A nanobody against a pentatricopeptide repeat protein

The surface that the nanobody covered lay near the start of the target chain, across several helices and the loops beside them. It mixed aromatic and aliphatic side chains with a few acids and amides. The target was a pentatricopeptide repeat-containing protein from Pentapetalae, possibly a single domain of it. All structures and binding outcomes described here were computed, and none was measured.

The target sequence: MLLTEQFSNDYISSLCKQNMYNEALVAFDFLQNNTNFRIRPSTYAGLISACSSLRSLQLGRKVHDHILLSKCQPDVILQNHILNTYGKCGSLEDARMVFDEMPQRNVVSWTAMIARCSQNGPENECD

The starting nanobody: QVQLQESGGGLVQAGGSLRLSCAASGSSFIVIVMGWYRQAPGKQRELVAAIFSGGFTDYANSVKGRFTISRDNAANTVYLQMNSLKPEDTAVYYCNVWTAGFGGSIDDYWGQGTQVTVSS

Predicted structure:
Amino acid sequence: MLLTEQFSNDYISSLCKQNMYNEALVAFDFLQNNTNFRIRPSTYAGLISACSSLRSLQLGRKVHDHILLSKCQPDVILQNHILNTYGKCGSLEDARMVFDEMPQRNVVSWTAMIARCSQNGPENECD
Amino acid sequence: QVQLQESGGGLVQAGGSLRLSCAASGSSFIVIVMGWYRQAPGKQRELVAAIFSGGFTDYANSVKGRFTISRDNAANTVYLQMNSLKPEDTAVYYCNVWTAGFGGSIDDYWGQGTQVTVSS
């Protein structure tokens, strides 16, 4: 068997690091439909960052939904990636929802939310 | 949209060889993953082999060493060379192609299927 959990994660991560974002997201979808492997938080971070780079809200939501349905409990680092992706894709509403649901926030989380609210809305409901 | 044209199936004796091909045509897409699935009567459809745009390949354990997947990126065509065929390889073989659209959409497409029959 050529595909293992380790290899599949490393392959997707390698594509993300090479800025091959479409390839990474298609590989993610293909492998999820054809193998049962656990996706690491770092791999999810690469995938969600790929969605940000592509400015694709649709793909960002798809990866985020997969994170939520998995047994992966995202740490503050991954949640900040998700927050940033929604902000870059122009969905302040989704970004706010992620921010409000975060059990742990750091200065990066607060700074990103303040920056996105200042850029995107006449309603500055950020603090 | 993507259209798939499969060919190369047929009847062959055990130990023989066949080569399947599948050409993807259409506009406004990039083909990322191409693969072959098979479904024998009364069985679930299973992945046989896949090839990624970068040339990486994966095979079902039952076909490793006997089947070879390859692709011609300029022609958007995938091939499956099937050697040392066994009666248990008898199935309808389906081409499956995964694409990325310019808007970032991900879609997959299926061929109509081609019958491969391996007689003992």

Residues are numbered sequentially along each chain, without an antibody numbering scheme. In the starting model, the binder's CDR2 lay against target Leu3, Phe7, Tyr11 and Phe30, and its CDR1 reached Glu23, Val26 and Phe30. CDR3 covered target residues from Asn22 to Asn33, along with Leu59, while the framework met Met1, Phe30 and Asn34. Each variant was made from the best design so far and compared with it.

The first variant carried Ser53→Arg in CDR2, where the serine only grazed target Glu23. It was predicted to bind more weakly and was dropped. No reliable pose emerged. An arginine near a glutamate might suggest a salt bridge, but this long side chain may have lacked the room to form one.

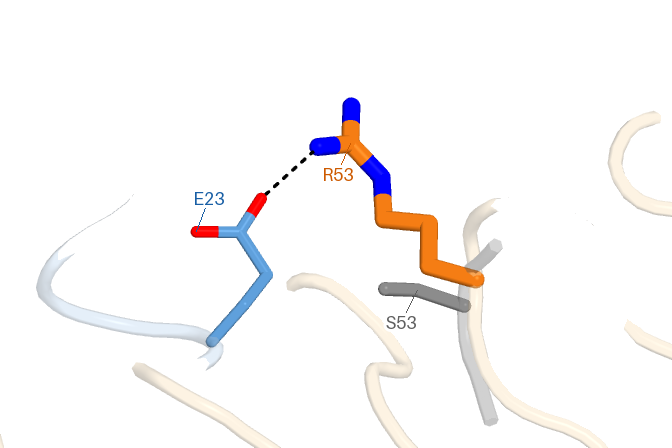
Ser53→Arg beside target Glu23, with the old side chain in gray, the new one in orange and target residues in blue, as in all the close-ups. Each close-up shows one of several predicted models, with close polar atoms joined by dashes; a bond that most other predictions lack is treated as absent in the text.

In CDR3 came Ile106→Leu, at a residue that rested on target Leu25, Val26 and Leu59. The variant scored about level with the starting design, which stayed in place. Leucine kept both target leucines and lost Val26, so this nonpolar patch apparently tolerated a different branching pattern at the same size.

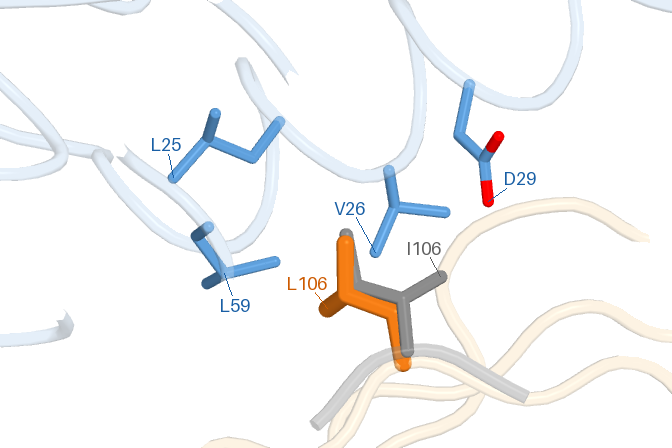
Ile106→Leu with target Leu25, Val26, Asp29 and Leu59.

Ile32→Arg changed a CDR1 residue that lay against target Glu23 and Val26. The result was a predicted loss, and isoleucine stayed. The model could not place this variant with confidence. Whatever attraction Glu23 offered, it probably did not make up for losing a compact side chain fitted against Val26.

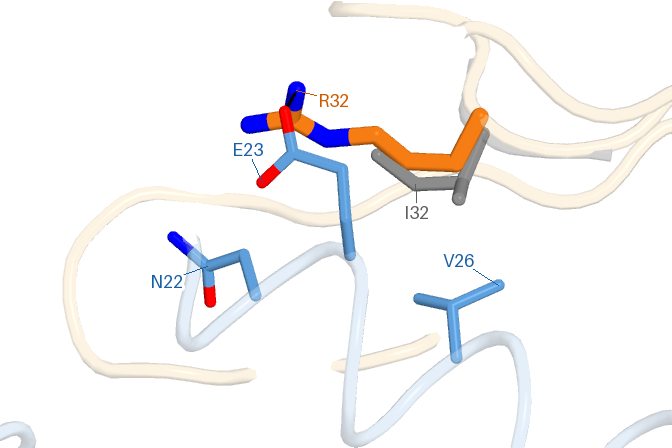
Ile32→Arg with target Asn22, Glu23 and Val26.

The next variant combined Gly55→Gln in CDR2 with Trp98→Glu in CDR3. The glycine had no consistent contact, whereas the tryptophan lay across target Asp29, Phe30 and Asn33. The pair scored below the starting design and was discarded, with no dependable pose. Trading a broad ring for a negative charge near Asp29 was a plausible cause, although the loss of glycine's backbone freedom could also have mattered.

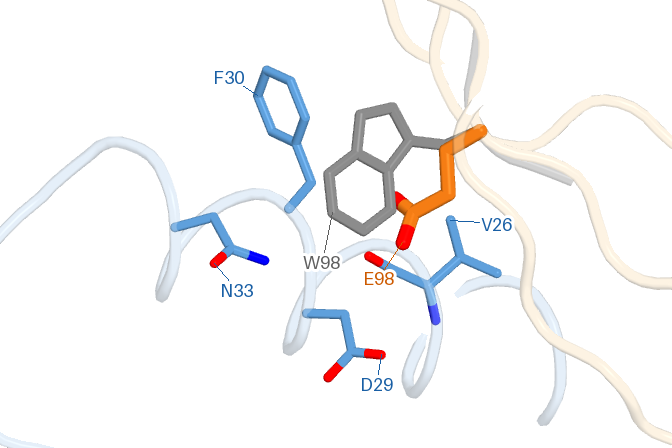
Trp98→Glu, laid onto the earlier design's pose, with target Val26, Asp29, Phe30 and Asn33.

Phe56→Ile replaced a CDR2 ring that touched target Leu3, Phe7 and Tyr11. This variant was predicted to bind more tightly and became the best design so far. Isoleucine held on to Phe7 and Tyr11 while giving up Leu3. The contacts alone did not explain the gain, but a smaller aliphatic group may have settled more easily against the two target rings.

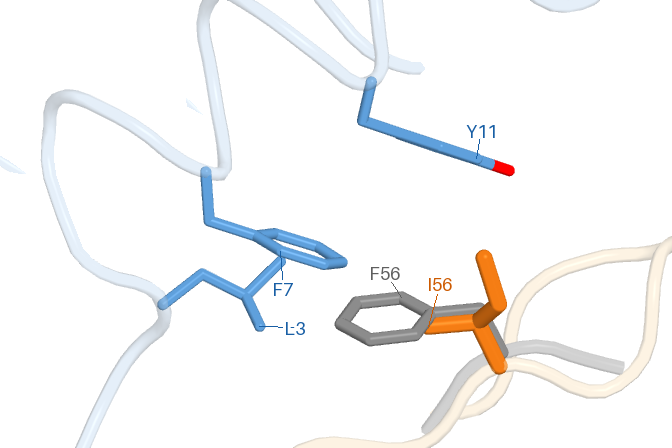
Phe56→Ile with target Leu3, Phe7 and Tyr11.

On that background, Asp58→Glu was paired with Ile106→Val. The CDR2 aspartate touched target Leu2 and Leu3 and made a hydrogen bond to the Leu3 backbone, while the isoleucine covered Leu25, Val26 and Leu59. A large predicted loss followed, and neither replacement was kept. The pose was too uncertain to read. A longer acid could have disturbed the hydrogen bond, and valine could have left a gap, but the two effects could not be separated.

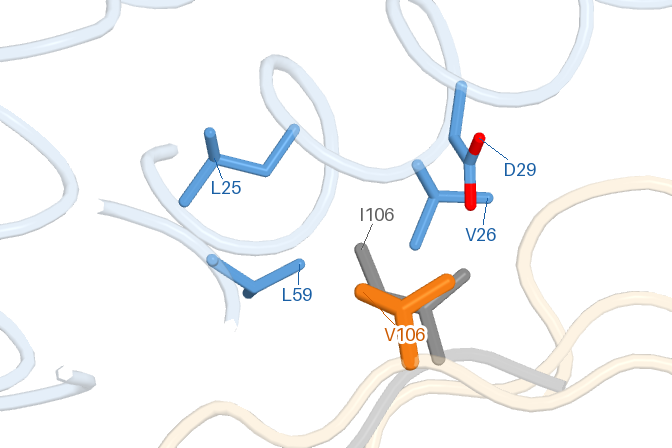
Ile106→Val with target Leu25, Val26, Asp29 and Leu59.

Phe52→His altered a CDR2 residue surrounded by target Leu3, Tyr11, Ala27, Phe30 and Leu31. It scored far below the best design so far and was set aside. No trustworthy pose was found. Histidine is smaller and more polar than phenylalanine, and this largely hydrophobic pocket probably offered little to its ring nitrogens.

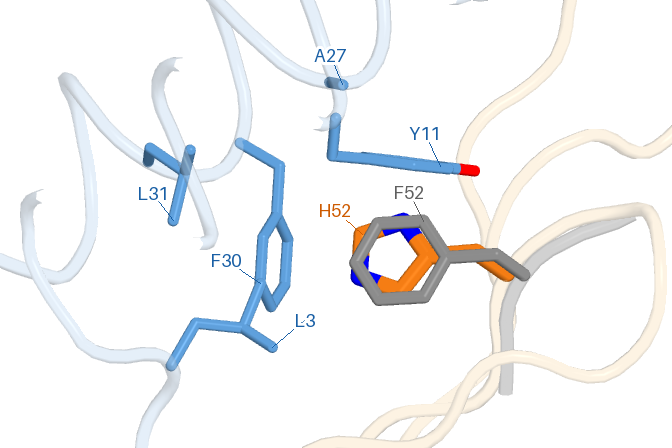
Phe52→His with target Leu3, Tyr11, Ala27, Phe30 and Leu31.

Asp107→Tyr was made at a CDR3 position with no lasting contact to the target. Predicted binding was essentially unchanged, so aspartate remained. The tyrosine found no steady partner either, which suggested that this side chain lay outside the interface despite being next to the binder's Ile106.

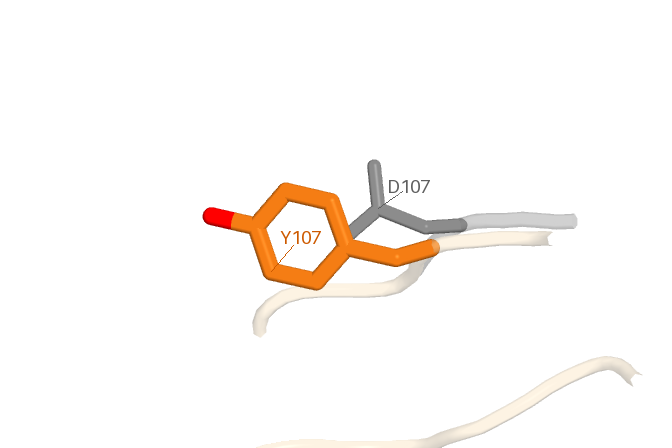
Asp107→Tyr, with no target residue close enough to be drawn.

Asp58→Glu appeared again, this time with Trp98→Gln. The aspartate sat against target Leu2 and Leu3, bonded to the latter's backbone, and the tryptophan spanned Val26, Asp29, Phe30 and Asn33. The variant was predicted to bind much more weakly and was rejected, having no reliable pose. Glutamine added no charge, but like glutamate it lacked tryptophan's flat surface. That loss may have mattered, although Glu58 had now been present in two large predicted losses and was equally suspect.

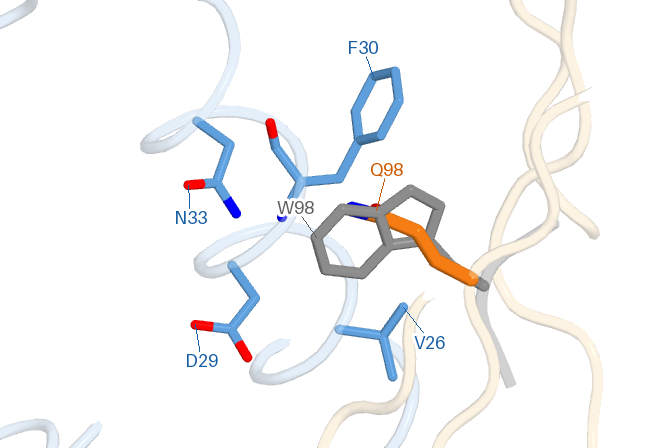
Trp98→Gln, laid onto the earlier design's pose, with target Val26, Asp29, Phe30 and Asn33.

Ala50→Val in CDR2 and Asn96→Gln in CDR3 both concerned target Phe30, which the alanine pressed against and the asparagine only brushed. Together they made no clear difference to predicted binding and were not carried forward. Valine still met Phe30, and glutamine had no stable contact. Elsewhere, binder Val33 reached target Val26 and binder Trp98 gained a hydrogen bond to target Asp29. However, binder Asp108 came close to that same acid, and binder Phe52 lost target Leu31. These shifts may have cancelled out.

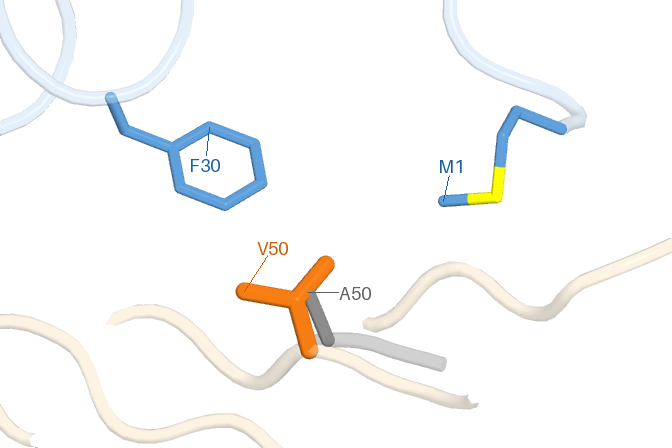
Ala50→Val with target Met1 and Phe30.

Gly104→Thr added a side chain where CDR3 passed lightly over target Asn22 and Leu59. The predicted loss was large, and glycine was retained. The model gave no confident placement. Glycine allows close approaches and backbone angles that a β-branched residue resists, so threonine may have crowded the target or reshaped the loop.

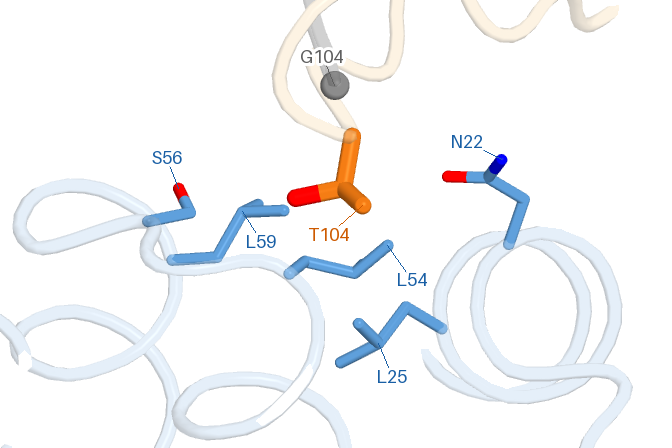
Gly104→Thr, laid onto the earlier design's pose, with target Asn22, Leu25, Leu54, Ser56 and Leu59.

Phe52→Tyr added one hydroxyl to the ring held among target Leu3, Tyr11, Ala27, Phe30 and Leu31. This variant scored far below the best design so far and was dropped, without a dependable pose. Taken with histidine, it suggested a pocket with little tolerance for polar atoms, and perhaps no spare room at the tip of the ring.

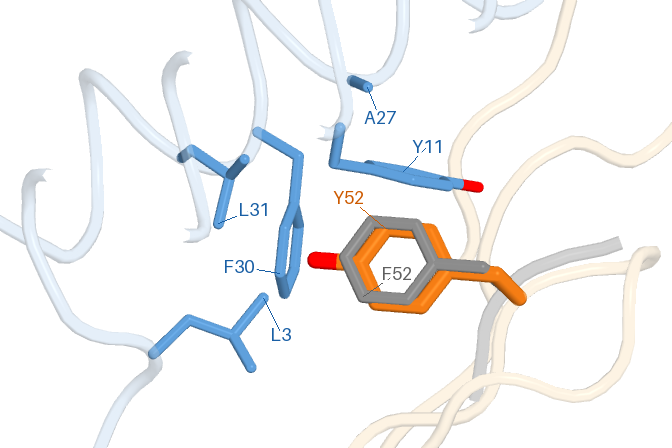
Phe52→Tyr, laid onto the earlier design's pose, with target Leu3, Tyr11, Ala27, Phe30 and Leu31.

Ile32→Leu exchanged one isomer for another against target Glu23 and Val26. Binding was predicted to be much weaker, so isoleucine stayed. Again the pose was unresolved. Since both arginine and leucine had lost ground here, hydrophobicity alone seemed insufficient. Isoleucine's branch near the backbone may have been needed to fit the target or to shape CDR1.

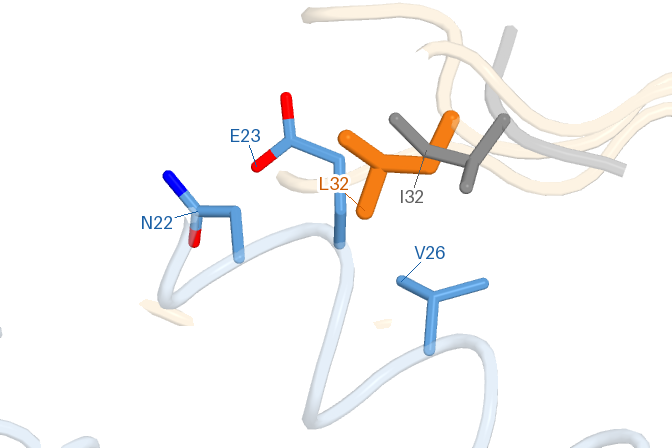
Ile32→Leu with target Asn22, Glu23 and Val26.

Asp58→Met replaced the acid that touched target Leu2 and Leu3 and accepted a hydrogen bond from the Leu3 backbone. It brought a predicted gain and became the best design so far. Methionine gave up the hydrogen bond and Leu2, kept Leu3 and reached Leu31. A flexible nonpolar chain probably suited these leucines better than a carboxylate, which is costly to take out of water.

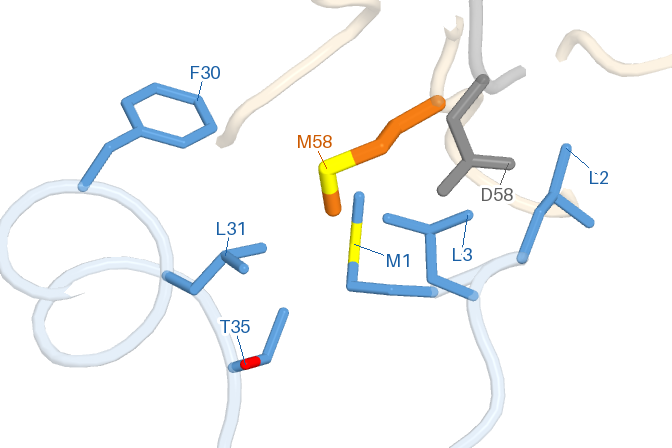
Asp58→Met with target Met1, Leu2, Leu3, Phe30, Leu31 and Thr35.

Ile56→Leu was then combined with Ala100→Met. The isoleucine lay against target Phe7 and Tyr11, and the CDR3 alanine touched only Asn22. The variant scored above its parent, and both replacements were carried forward. Leucine kept the same two partners, while methionine extended from Asn22 to Val26 and Leu59. Binder Ile106 also picked up target Asp29. Fuller coverage of the nonpolar patch was a reasonable explanation, but neither replacement was tested alone.

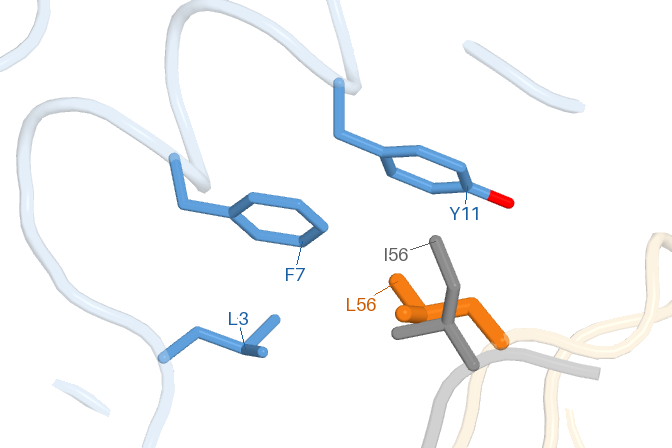
Ile56→Leu with target Leu3, Phe7 and Tyr11.

The following variant joined Phe52→Leu with Ile106→Arg. At this stage the phenylalanine touched target Tyr11, Ala27, Phe30 and Leu31, and the isoleucine touched Leu25, Val26, Asp29 and Leu59. It was predicted to bind far more weakly and was not kept. Leucine lost Leu31, and arginine lost Leu25 while forming a salt bridge with Asp29.

Other contacts moved too. The binder's Gly54 backbone made a hydrogen bond to target Tyr11, and its Leu56 reached target Leu3. Binder Trp98 traded target Asn33 for Val26, and binder Met100 lost target Val26 and Leu59. The new polar bonds apparently could not offset poorer packing, though either replacement might have been responsible.

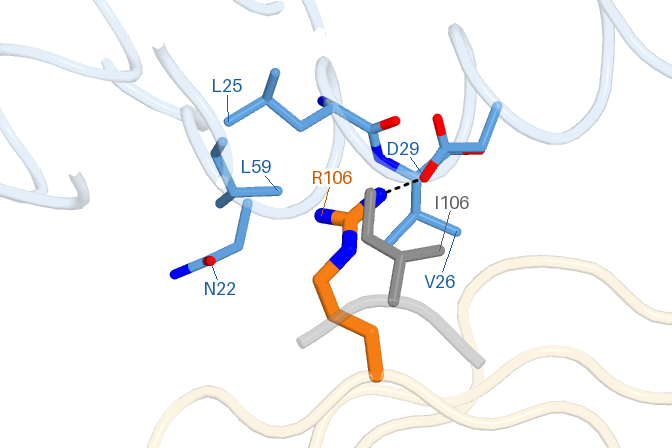
Ile106→Arg with target Asn22, Leu25, Val26, Asp29 and Leu59.

Leu56→Val shortened the side chain facing target Phe7 and Tyr11. The variant scored about the same as the best design so far, and leucine was kept. Valine reached both rings, suggesting that this position accepted a range of small and medium branched aliphatic residues.

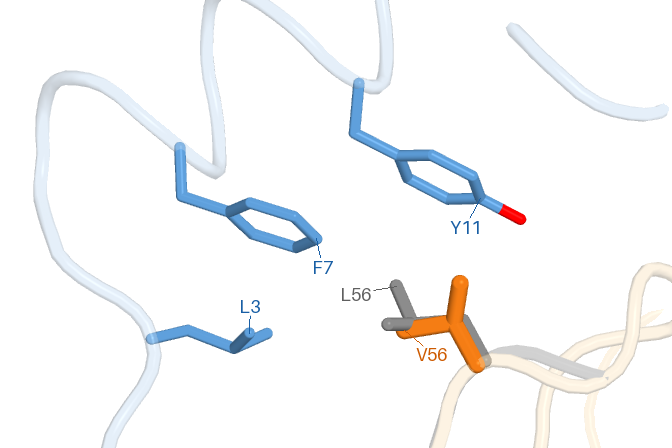
Leu56→Val with target Leu3, Phe7 and Tyr11.

Thr99→Leu and Ile106→Tyr were made together in CDR3. The threonine just skimmed target Val26, while the isoleucine covered Leu25, Val26, Asp29 and Leu59. The outcome was a large predicted loss, and both were discarded. Leucine made no consistent contact. Tyrosine kept all four partners and added a hydrogen bond to Asp29, but binder Met100 again lost target Val26 and Leu59, and binder Trp98 again traded target Asn33 for Val26. The resemblance to the arginine variant suggested that bulk at 106 displaced its neighbours, although both variants carried a second replacement.

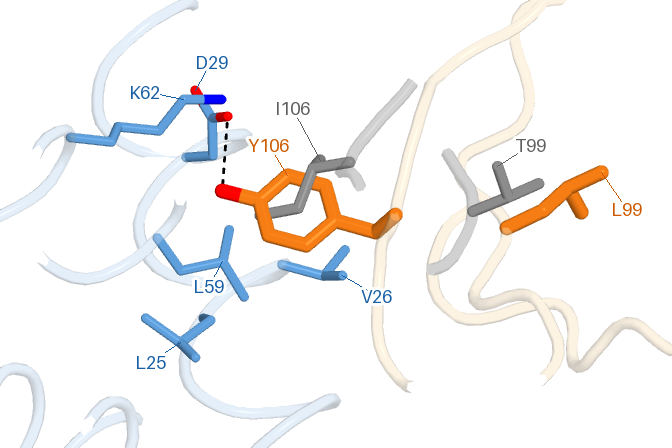
Ile106→Tyr and Thr99→Leu with target Leu25, Val26, Asp29, Leu59 and Lys62.

The best design overall carried Phe56→Leu, Asp58→Met and Ala100→Met relative to the start. It was predicted to bind far more tightly than the starting nanobody, with a moderately confident interface.

Its sequence: QVQLQESGGGLVQAGGSLRLSCAASGSSFIVIVMGWYRQAPGKQRELVAAIFSGGLTMYANSVKGRFTISRDNAANTVYLQMNSLKPEDTAVYYCNVWTMGFGGSIDDYWGQGTQVTVSS

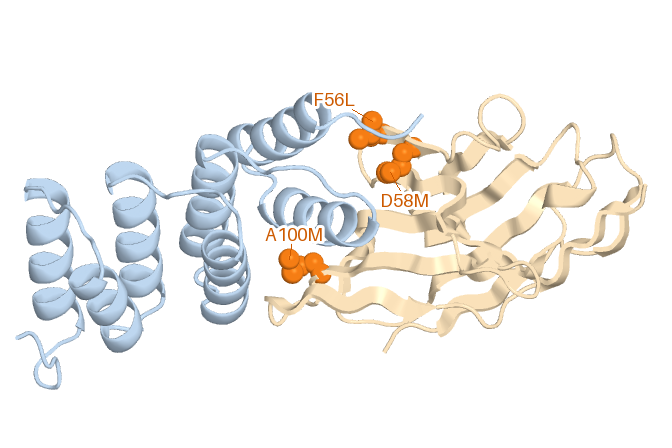
The whole final complex, with the target in pale blue, the binder in pale orange and the side chains that differ from the start as orange spheres.

For this target, the predictions favored closely fitted nonpolar side chains. In CDR2, that meant phenylalanine at 52 among target Tyr11, Ala27, Phe30 and Leu31, a branched aliphatic residue at 56 against Phe7 and Tyr11, and methionine at 58 against Leu3 and Leu31. In CDR1, it meant isoleucine at 32 against target Glu23 and Val26. CDR3 did best with glycine at 104 and isoleucine or leucine at 106 over target Leu25 and Leu59. Tryptophan at 98 over target Phe30 and methionine at 100 over Val26 and Leu59 were also favored, on evidence from paired replacements only. Binder Val33, Leu47 and Ala50 completed the cover of target Phe30, and binder Tyr37 and the Tyr59 backbone made hydrogen bonds to target Asn34 and Met1, respectively.

The predictions argued against polar rings at binder position 52, leucine at 32, threonine at 104, and arginine at 32 or 53 near target Glu23. Less firmly, they disfavored glutamate at 58, glutamate or glutamine at 98, and bulky residues at 106, even those that bonded to target Asp29. Across these variants, the predicted gains came with nonpolar replacements, and none came from reaching for the target's acids.